How can a binder hold a surface where oily and aromatic side chains lie among charged and polar ones? Ribosome-binding factor A poses this problem across a patch of helices and strands, where covering nonpolar groups risks cutting nearby charges off from water.

Target sequence: MESLRQRKVSRLIQKELSIIFQKQSLGLFGVKFISITIVRVSQDLSVAKVYLSFIDSIENKKDLLIKINKSNSKIRNLLSRNVRSSLKKIPELRFFIDDSFDYYKKINSLLSKNEK

Starting nanobody: QVQLVESGGGLVQPGGSLRLSCAASGSTFSDYDMGWYRQAPGKQRELVAHINTYGFAYYADSVKGRFTISRDNAKNTVYLQMNSLKPEDTAVYYCNELRFVLSDDDRVIPLVGDSWGQGTQVTVSS

Computed backbone of the complex, before any changes:
Amino acid sequence: MESLRQRKVSRLIQKELSIIFQKQSLGLFGVKFISITIVRVSQDLSVAKVYLSFIDSIENKKDLLIKINKSNSKIRNLLSRNVRSSLKKIPELRFFIDDSFDYYKKINSLLSKNEK
Amino acid sequence: QVQLVESGGGLVQPGGSLRLSCAASGSTFSDYDMGWYRQAPGKQRELVAHINTYGFAYYADSVKGRFTISRDNAKNTVYLQMNSLKPEDTAVYYCNELRFVLSDDDRVIPLVGDSWGQGTQVTVSS
Repeated sequence: MESLRQRKVSRLIQKELSIIFQKQSLGLFGVKFISITIVRVSQDLSVAKVYLSFIDSIENKKDLLIKINKSNSKIRNLLSRNVRSSLKKIPELRFFIDDSFDYYKKINSLLSKNEK
Repeated sequence: QVQLVESGGGLVQPGGSLRLSCAASGSTFSDYDMGWYRQAPGKQRELVAHINTYGFAYYADSVKGRFTISRDNAKNTVYLQMNSLKPEDTAVYYCNELRFVLSDDDRVIPLVGDSWGQGTQVTVSS
């Protein structure tokens, strides 16, 4: 039950964080291919949950999340510069690793065996 | 019901280039992420490249730097520019839609289109 404003802010953050990760991911985290699948902001717009997925099977996802969290301030500062004209208040970023691409690969494997 | 038509495949020499196209109909194209996939004989279909609704792209390591995915929302078409082709790129190439939703328990759920096109054959040999 997100409000229209929550959805607009979520889309903006997803767009701008996608740019930041595309430019910074290899240098900061040693990973070439990080997808932002969903951003969900709180009702008061103070917190943004950012769901990160990897198309490749990354064996050390916990270690990757630690690296990303270590760079949280840098990522938020870059986001702030990109969205300053659109947002007065930059939410706290919370990063989550999700397995949606791993699940996605399994669905494709099953679909390939049984494709109509 | 979405329909997907892949085209642009063919026979090329190693080092050559091809540009694949995927025309989508029957869907709200701009609402979906799009992916290019490939399937070599005896192997599972694998994701090659992914482009989100905002135009930002992600690539499998095996093709990064050589392949470029792009989209034209006005034409409901996604493209794959393939450069510096290698024999291991030989496969049938497919496109499909992908959407992500958040479940009630905060799990990300991928929604892959349940229809696949015929694909387009890419063969790289000397």

Every outcome and structure here reflects a computed view of the interface, not a laboratory measurement. Numbering runs sequentially along each chain and follows no antibody scheme.

Problem: Binder Phe56 in CDR2 rests on target Ser18 and Gln22, and Val108 in CDR3 on target Ile38, Tyr51, Asp98 and Ser100. Suppose F56L and V108L were present. Would the predicted binding be poorer?

Solution: Yes, poorer, with no reliable binding arrangement. Losing the ring or crowding position 108 could be responsible, but this step cannot separate them.

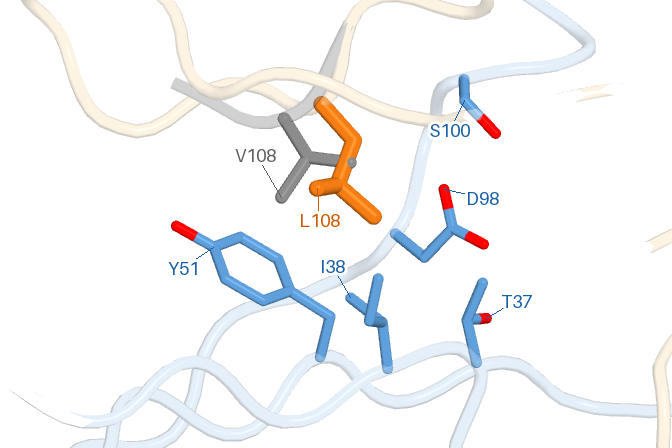
V108L beside target Ile38, Tyr51, Asp98 and Ser100, with the old side chain gray, the new one orange and target residues blue. Only one of the repeated predictions is pictured each time, with dashes for its possible hydrogen bonds; the text counts only contacts that most of the models share.

Problem: Binder Asn52 in CDR2 grazes target Ser18, while Phe100 in CDR3 covers target Thr37, Ile38 and Ser100. Is N52R with F100L predicted to improve on the running best?

Solution: No, it is a step backward, and the binder's placement becomes uncertain. Leucine may cover the strand less well, or the long arginine may not fit.

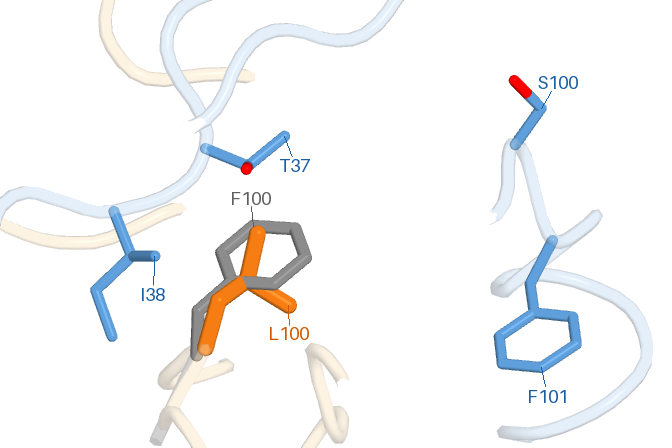
F100L near target Thr37, Ile38, Ser100 and Phe101.

Problem: Binder Leu102 in CDR3 lies against target Ile38, Arg40 and Tyr51. Would L102T strengthen the modelled grip?

Solution: No, predicted binding stays roughly where it was, so the starting design remains the running best. Threonine keeps Ile38 and Tyr51 but loses Arg40. The binder shifts, and its Asp106 gains a hydrogen bond to target Tyr51 and packing against Tyr51 and Phe96, perhaps compensating.

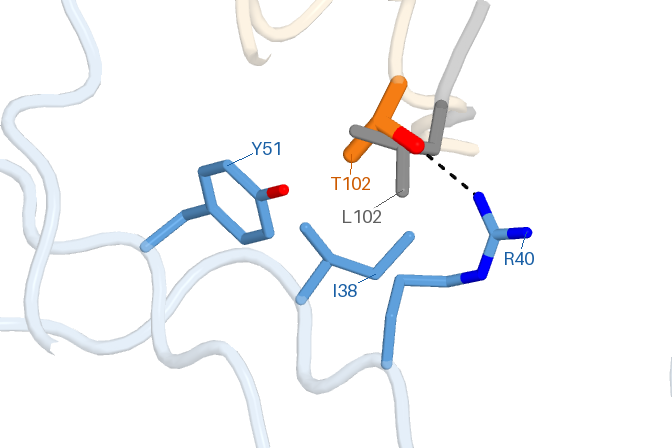
L102T beside target Ile38, Arg40 and Tyr51.

Problem: In CDR3, Leu98 touches target Tyr104, and Phe100 touches target Thr37, Ile38 and Ser100. Do L98F and F100M improve or worsen predicted binding?

Solution: They worsen it, leaving no dependable pose. Flexible methionine may substitute poorly for a flat ring, or position 98 may lack room for one.

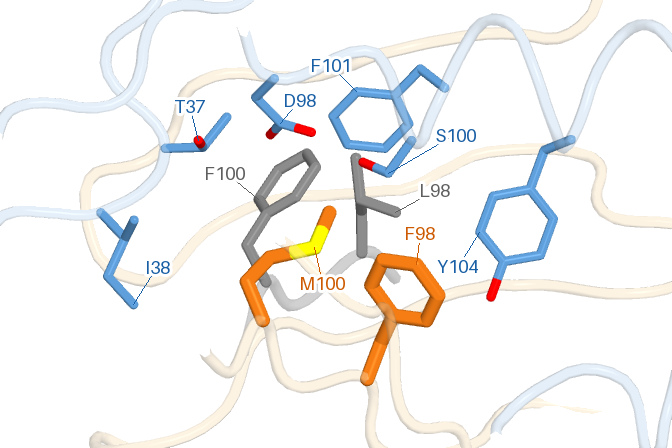
F100M and L98F near target Thr37, Ile38, Phe101 and Tyr104.

Problem: Binder Val108 nestles among target Ile38, Tyr51, Asp98 and Ser100. Suppose V108R were present. Would the model show a poorer binder?

Solution: Yes, a poorer one, with no clear docking. Arginine could in principle pair with Asp98, but this partly nonpolar spot probably prefers a compact side chain.

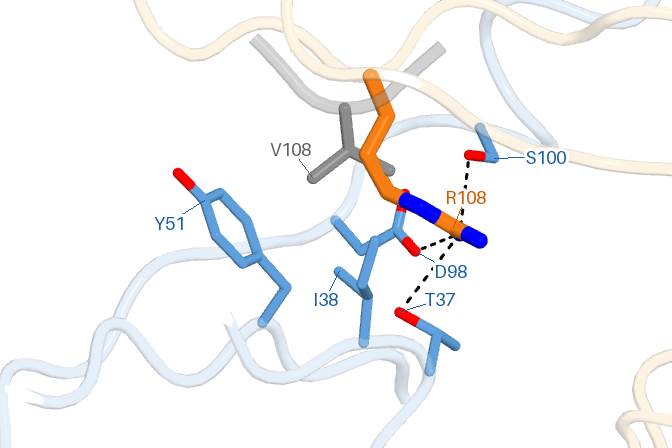
V108R among target Ile38, Tyr51, Asp98 and Ser100.

Problem: In CDR3, Pro110 meets target Ser100, Tyr103 and Tyr104, while Gly113 makes no lasting contact. Is P110N with G113P a predicted improvement?

Solution: Yes, and both replacements enter the running best. Asn110 meets target Ser100, Phe101 and Tyr104, while Pro113 still lacks a steady partner. The binder shifts, giving framework Asp61 a backbone hydrogen bond to target Asp56 and setting framework Lys64 against target Phe33. Relocating the proline may reshape the loop, though neither replacement can take sole credit.

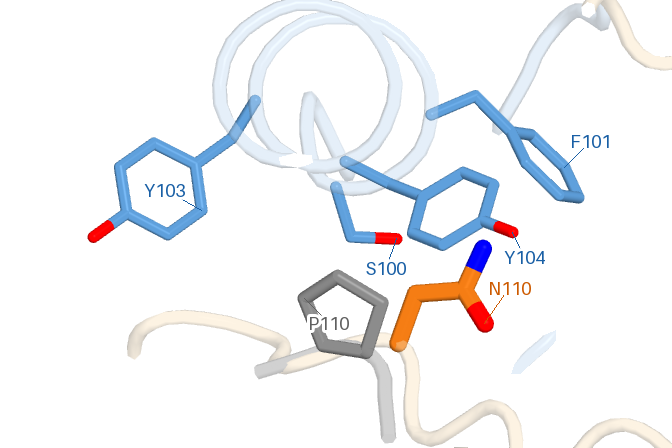
P110N beside target Ser100, Phe101, Tyr103 and Tyr104.

Problem: Binder Tyr58 in CDR2 now lies on target Phe33, Ile34, Ser35 and Ile55, and binder Phe100 on target Thr37, Ile38 and Phe101. Would Y58H with F100H strengthen the predicted grip?

Solution: No, it weakens greatly, and no trustworthy pose emerges. Smaller, more polar rings probably suit one or both of these largely nonpolar patches poorly.

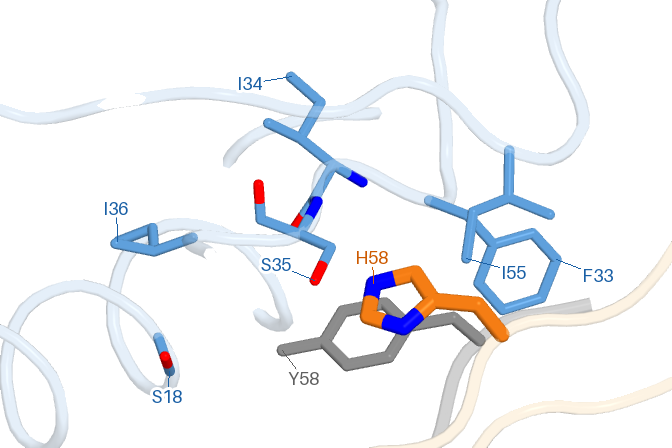
Y58H near target Phe33, Ile34, Ser35 and Ile55.

Problem: Binder Leu98 now only brushes target Phe101. Does L98A improve or worsen computed binding?

Solution: It worsens it sharply, and the binder has no settled position. So light a contact does not explain this. Leucine may instead support the shape of CDR3.

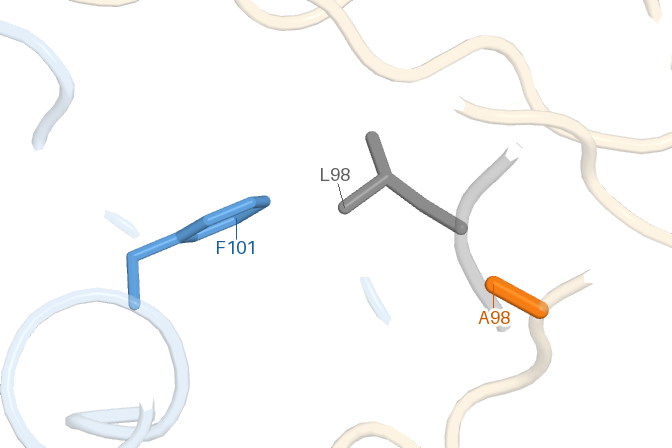
L98A beside target Phe101.

Problem: Binder Tyr58 covers target Phe33, Ile34, Ser35 and Ile55. Suppose Y58R were present. Would binding be expected to suffer?

Solution: Yes, it is predicted to be poorer. Arg58 keeps Ile55 but trades the other contacts for target Ser53 and Phe101. Binder Asn110 loses target Ser100 and Phe101, and binder Val112 loses target Tyr104, suggesting that Tyr58 helps seat the wider interface.

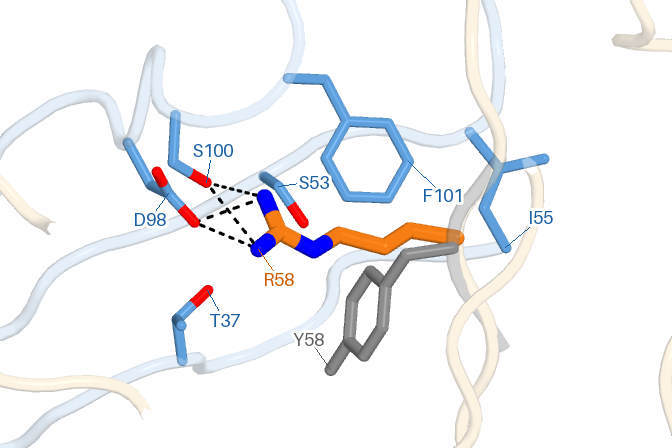
Y58R near target Ser53, Ile55 and Phe101, with the old binder laid onto the new pose.

Problem: Binder Phe56 rests on target Ser18, Ile19 and Gln22, and binder Leu102 on target Ile38, Arg40 and Tyr51. Is F56H with L102Q predicted to beat the running best?

Solution: No, it is a large step backward, with no reliable placement. Both replacements bring polar groups to packed surfaces, where shedding water may be costly.

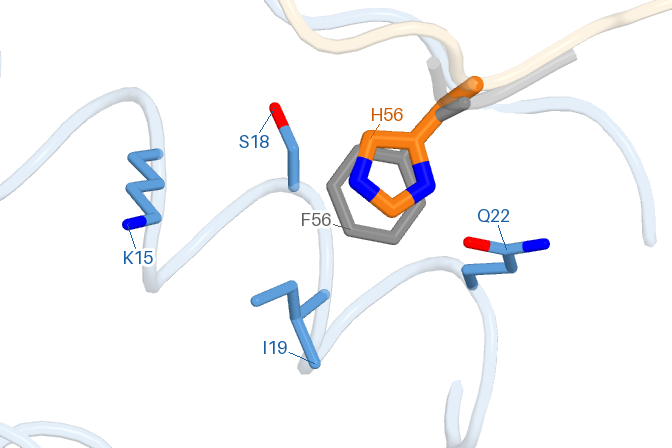
F56H near target Lys15, Ser18, Ile19 and Gln22.

Problem: Binder Phe100 touches target Thr37, Ile38 and Phe101, while binder Leu102 touches target Ile38, Arg40 and Tyr51. Would F100N with L102M tighten the modelled grip?

Solution: No, it loosens greatly, and the pose is uncertain. Losing aromatic cover over Ile38 is a plausible cause, although methionine may contribute.

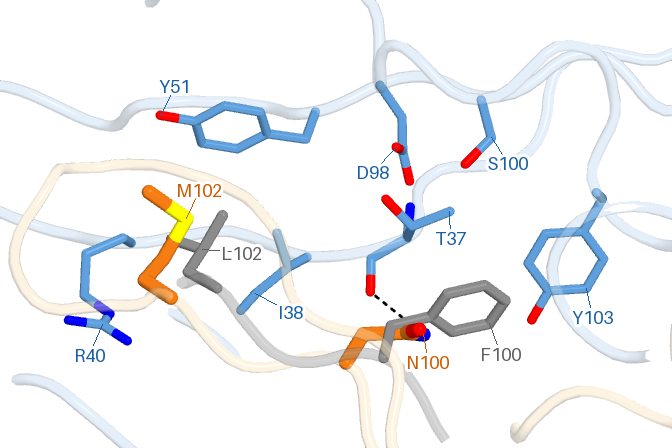
F100N and L102M near target Thr37, Ile38, Arg40 and Tyr51.

Problem: Binder Leu102 sits against target Ile38, Arg40 and Tyr51. Does L102F alone improve or worsen predicted binding?

Solution: It worsens it greatly, leaving no convincing complex. Since the smaller threonine is tolerated in the starting design, the ring's bulk or shape is the likely trouble.

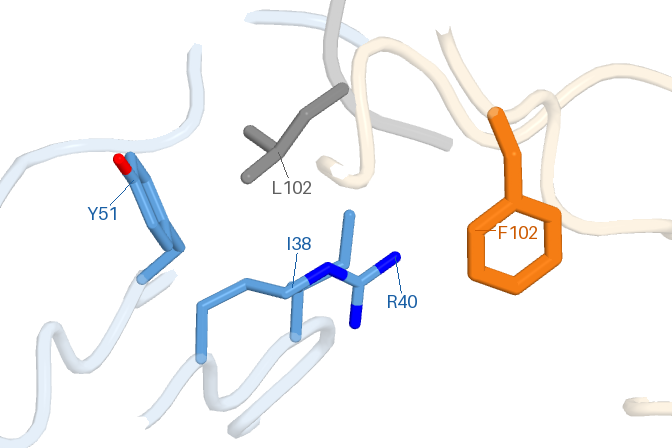
L102F beside target Ile38, Arg40 and Tyr51, with the variant laid onto the earlier design's pose.

Problem: In CDR3, Asp106 forms a salt bridge with target Lys49, and Leu102 contacts target Ile38, Arg40 and Tyr51. Suppose L102D and D106S were present. Would the predicted binding be poorer?

Solution: Yes, far poorer, without a dependable pose. Burying a charge beside Ile38 may be costly despite nearby Arg40, and serine cannot preserve the salt bridge.

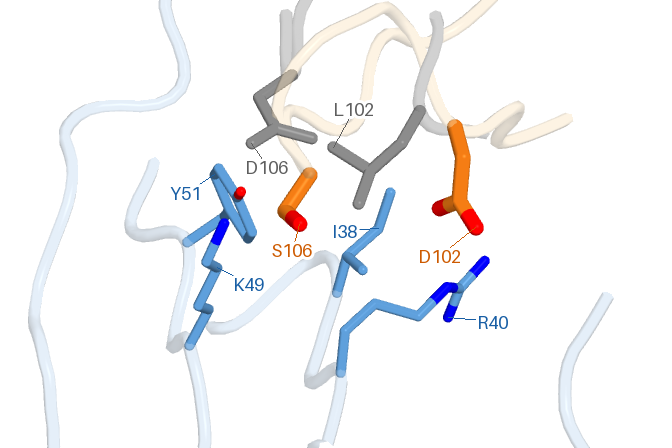
L102D and D106S near target Ile38, Arg40, Lys49 and Tyr51, with the variant laid onto the earlier design's pose.

Problem: Binder Val112 in CDR3 leans on target Tyr104. Is V112I predicted to improve on the running best?

Solution: Yes, and it is carried forward. Ile112 keeps Tyr104, while binder Asn110 loses target Phe101. The contacts do not explain the gain, though the extra carbon may cover the ring better.

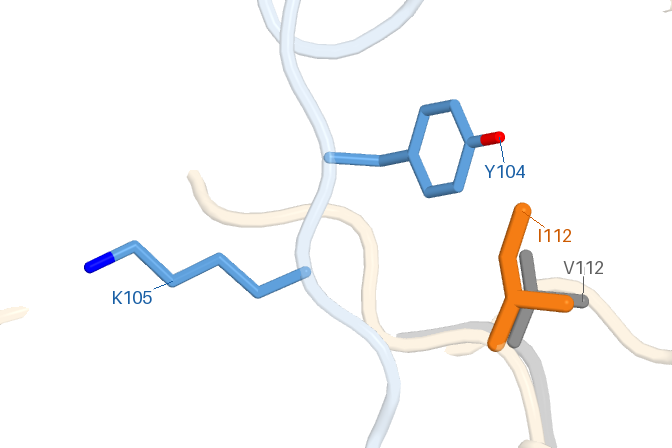
V112I beside target Tyr104 and Lys105.

Problem: Binder Phe100 covers target Thr37, Ile38 and Phe101, and binder Leu102 meets target Ile38, Arg40 and Tyr51. Would F100R with L102I strengthen the computed grip?

Solution: No, it weakens it. Ile102 keeps leucine's partners, while Arg100 loses Phe101 and forms a salt bridge with target Asp98. The binder shifts, gaining contacts with target Tyr104 and Glu115, but its Leu47, Tyr54 and Phe56 lose target Ile55, Lys15 and Ser18, respectively. The gains apparently fail to repay the lost packing.

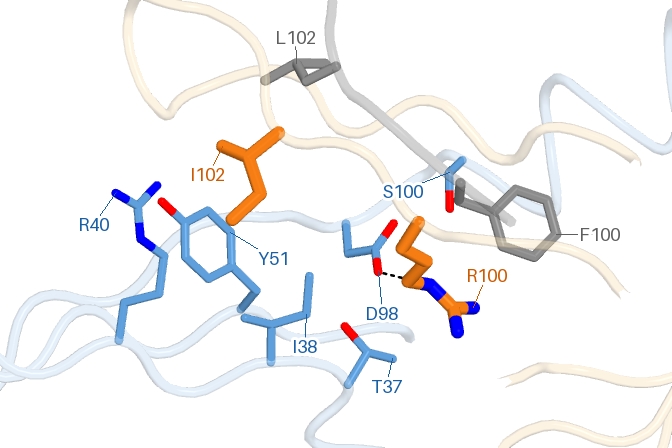
F100R and L102I near target Ile38, Arg40, Tyr51 and Asp98, with the old binder laid onto the new pose.

Problem: Binder Thr53 in CDR2 has no steady partner, and binder Asn110 touches target Ser100. Do T53R and N110V improve or worsen predicted binding?

Solution: They improve it, and both are kept. Val110 contacts target Ser100, Phe101 and Tyr104, while Arg53 merely grazes target Arg11. Nonpolar valine plausibly suits those rings, but its effect is not isolated.

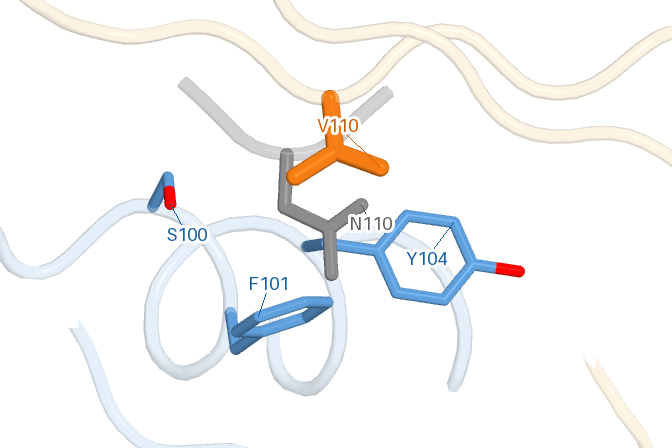
N110V beside target Ser100, Phe101 and Tyr104.

Problem: Binder Tyr59 in CDR2 lies against target Phe33. Suppose Y59E were present. Would the model show a poorer binder?

Solution: Yes, a far poorer one. Glu59 only skims target Phe33 and Asp56, and binder Leu98 loses target Phe101. Exchanging aromatic packing for a negative charge near Asp56 is the likely cost.

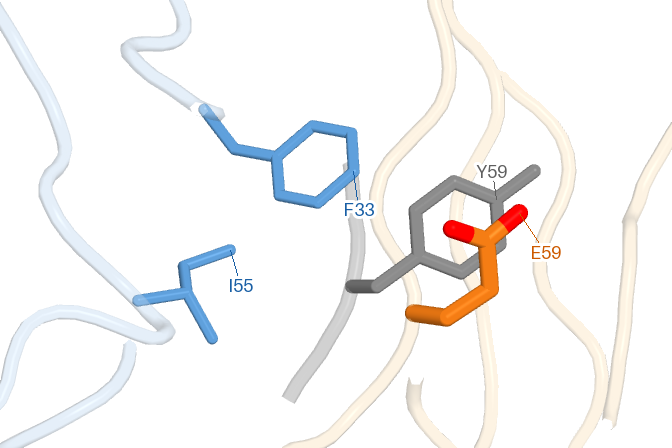
Y59E near target Phe33 and Ile55.

Problem: Binder Asp31 in CDR1 makes no sustained contact with the target. Is D31R a predicted improvement?

Solution: Yes, and it joins the running best. Arg31 has no steady partner either, so the contacts leave this gain unexplained.

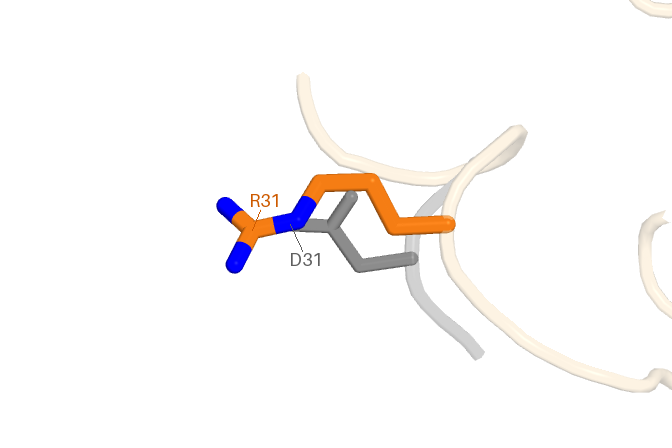
D31R, with no target residue close enough to be drawn.

The best design overall carries D31R, T53R, P110V (by way of asparagine), V112I and G113P. It is predicted to bind far better than the start, with a confidently modelled interface.

Final sequence: QVQLVESGGGLVQPGGSLRLSCAASGSTFSRYDMGWYRQAPGKQRELVAHINRYGFAYYADSVKGRFTISRDNAKNTVYLQMNSLKPEDTAVYYCNELRFVLSDDDRVIVLIPDSWGQGTQVTVSS

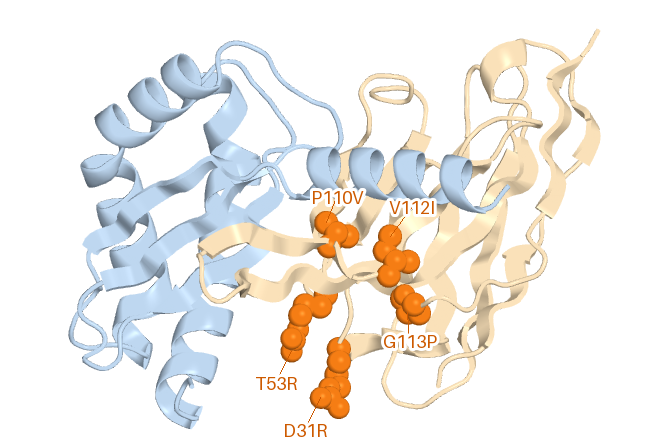
The whole final complex, with the target pale blue, the binder pale orange and side chains that differ from the start as orange spheres.

The predictions favor a binder with aromatic side chains in CDR2: Tyr54 and Phe56 along the target's first helix, and Tyr58 and Tyr59 around target Phe33. In CDR3 they favor Phe100, a modestly sized residue such as leucine at 102, and compact Val108, all gathered around target Ile38. Every design lacking Phe100 fares worse, although it is never replaced alone.

Aliphatic side chains at binder positions 98, 110 and 112 suit the target's Phe101 and Tyr104, while binder Asp106 pairs with target Lys49. Away from direct contact, arginine is preferred to aspartate at 31. The predictions argue against putting charges at binder positions 58, 59 or 108, adding a ring at 102, trimming Leu98 to alanine, or giving up broad packing for a new salt bridge.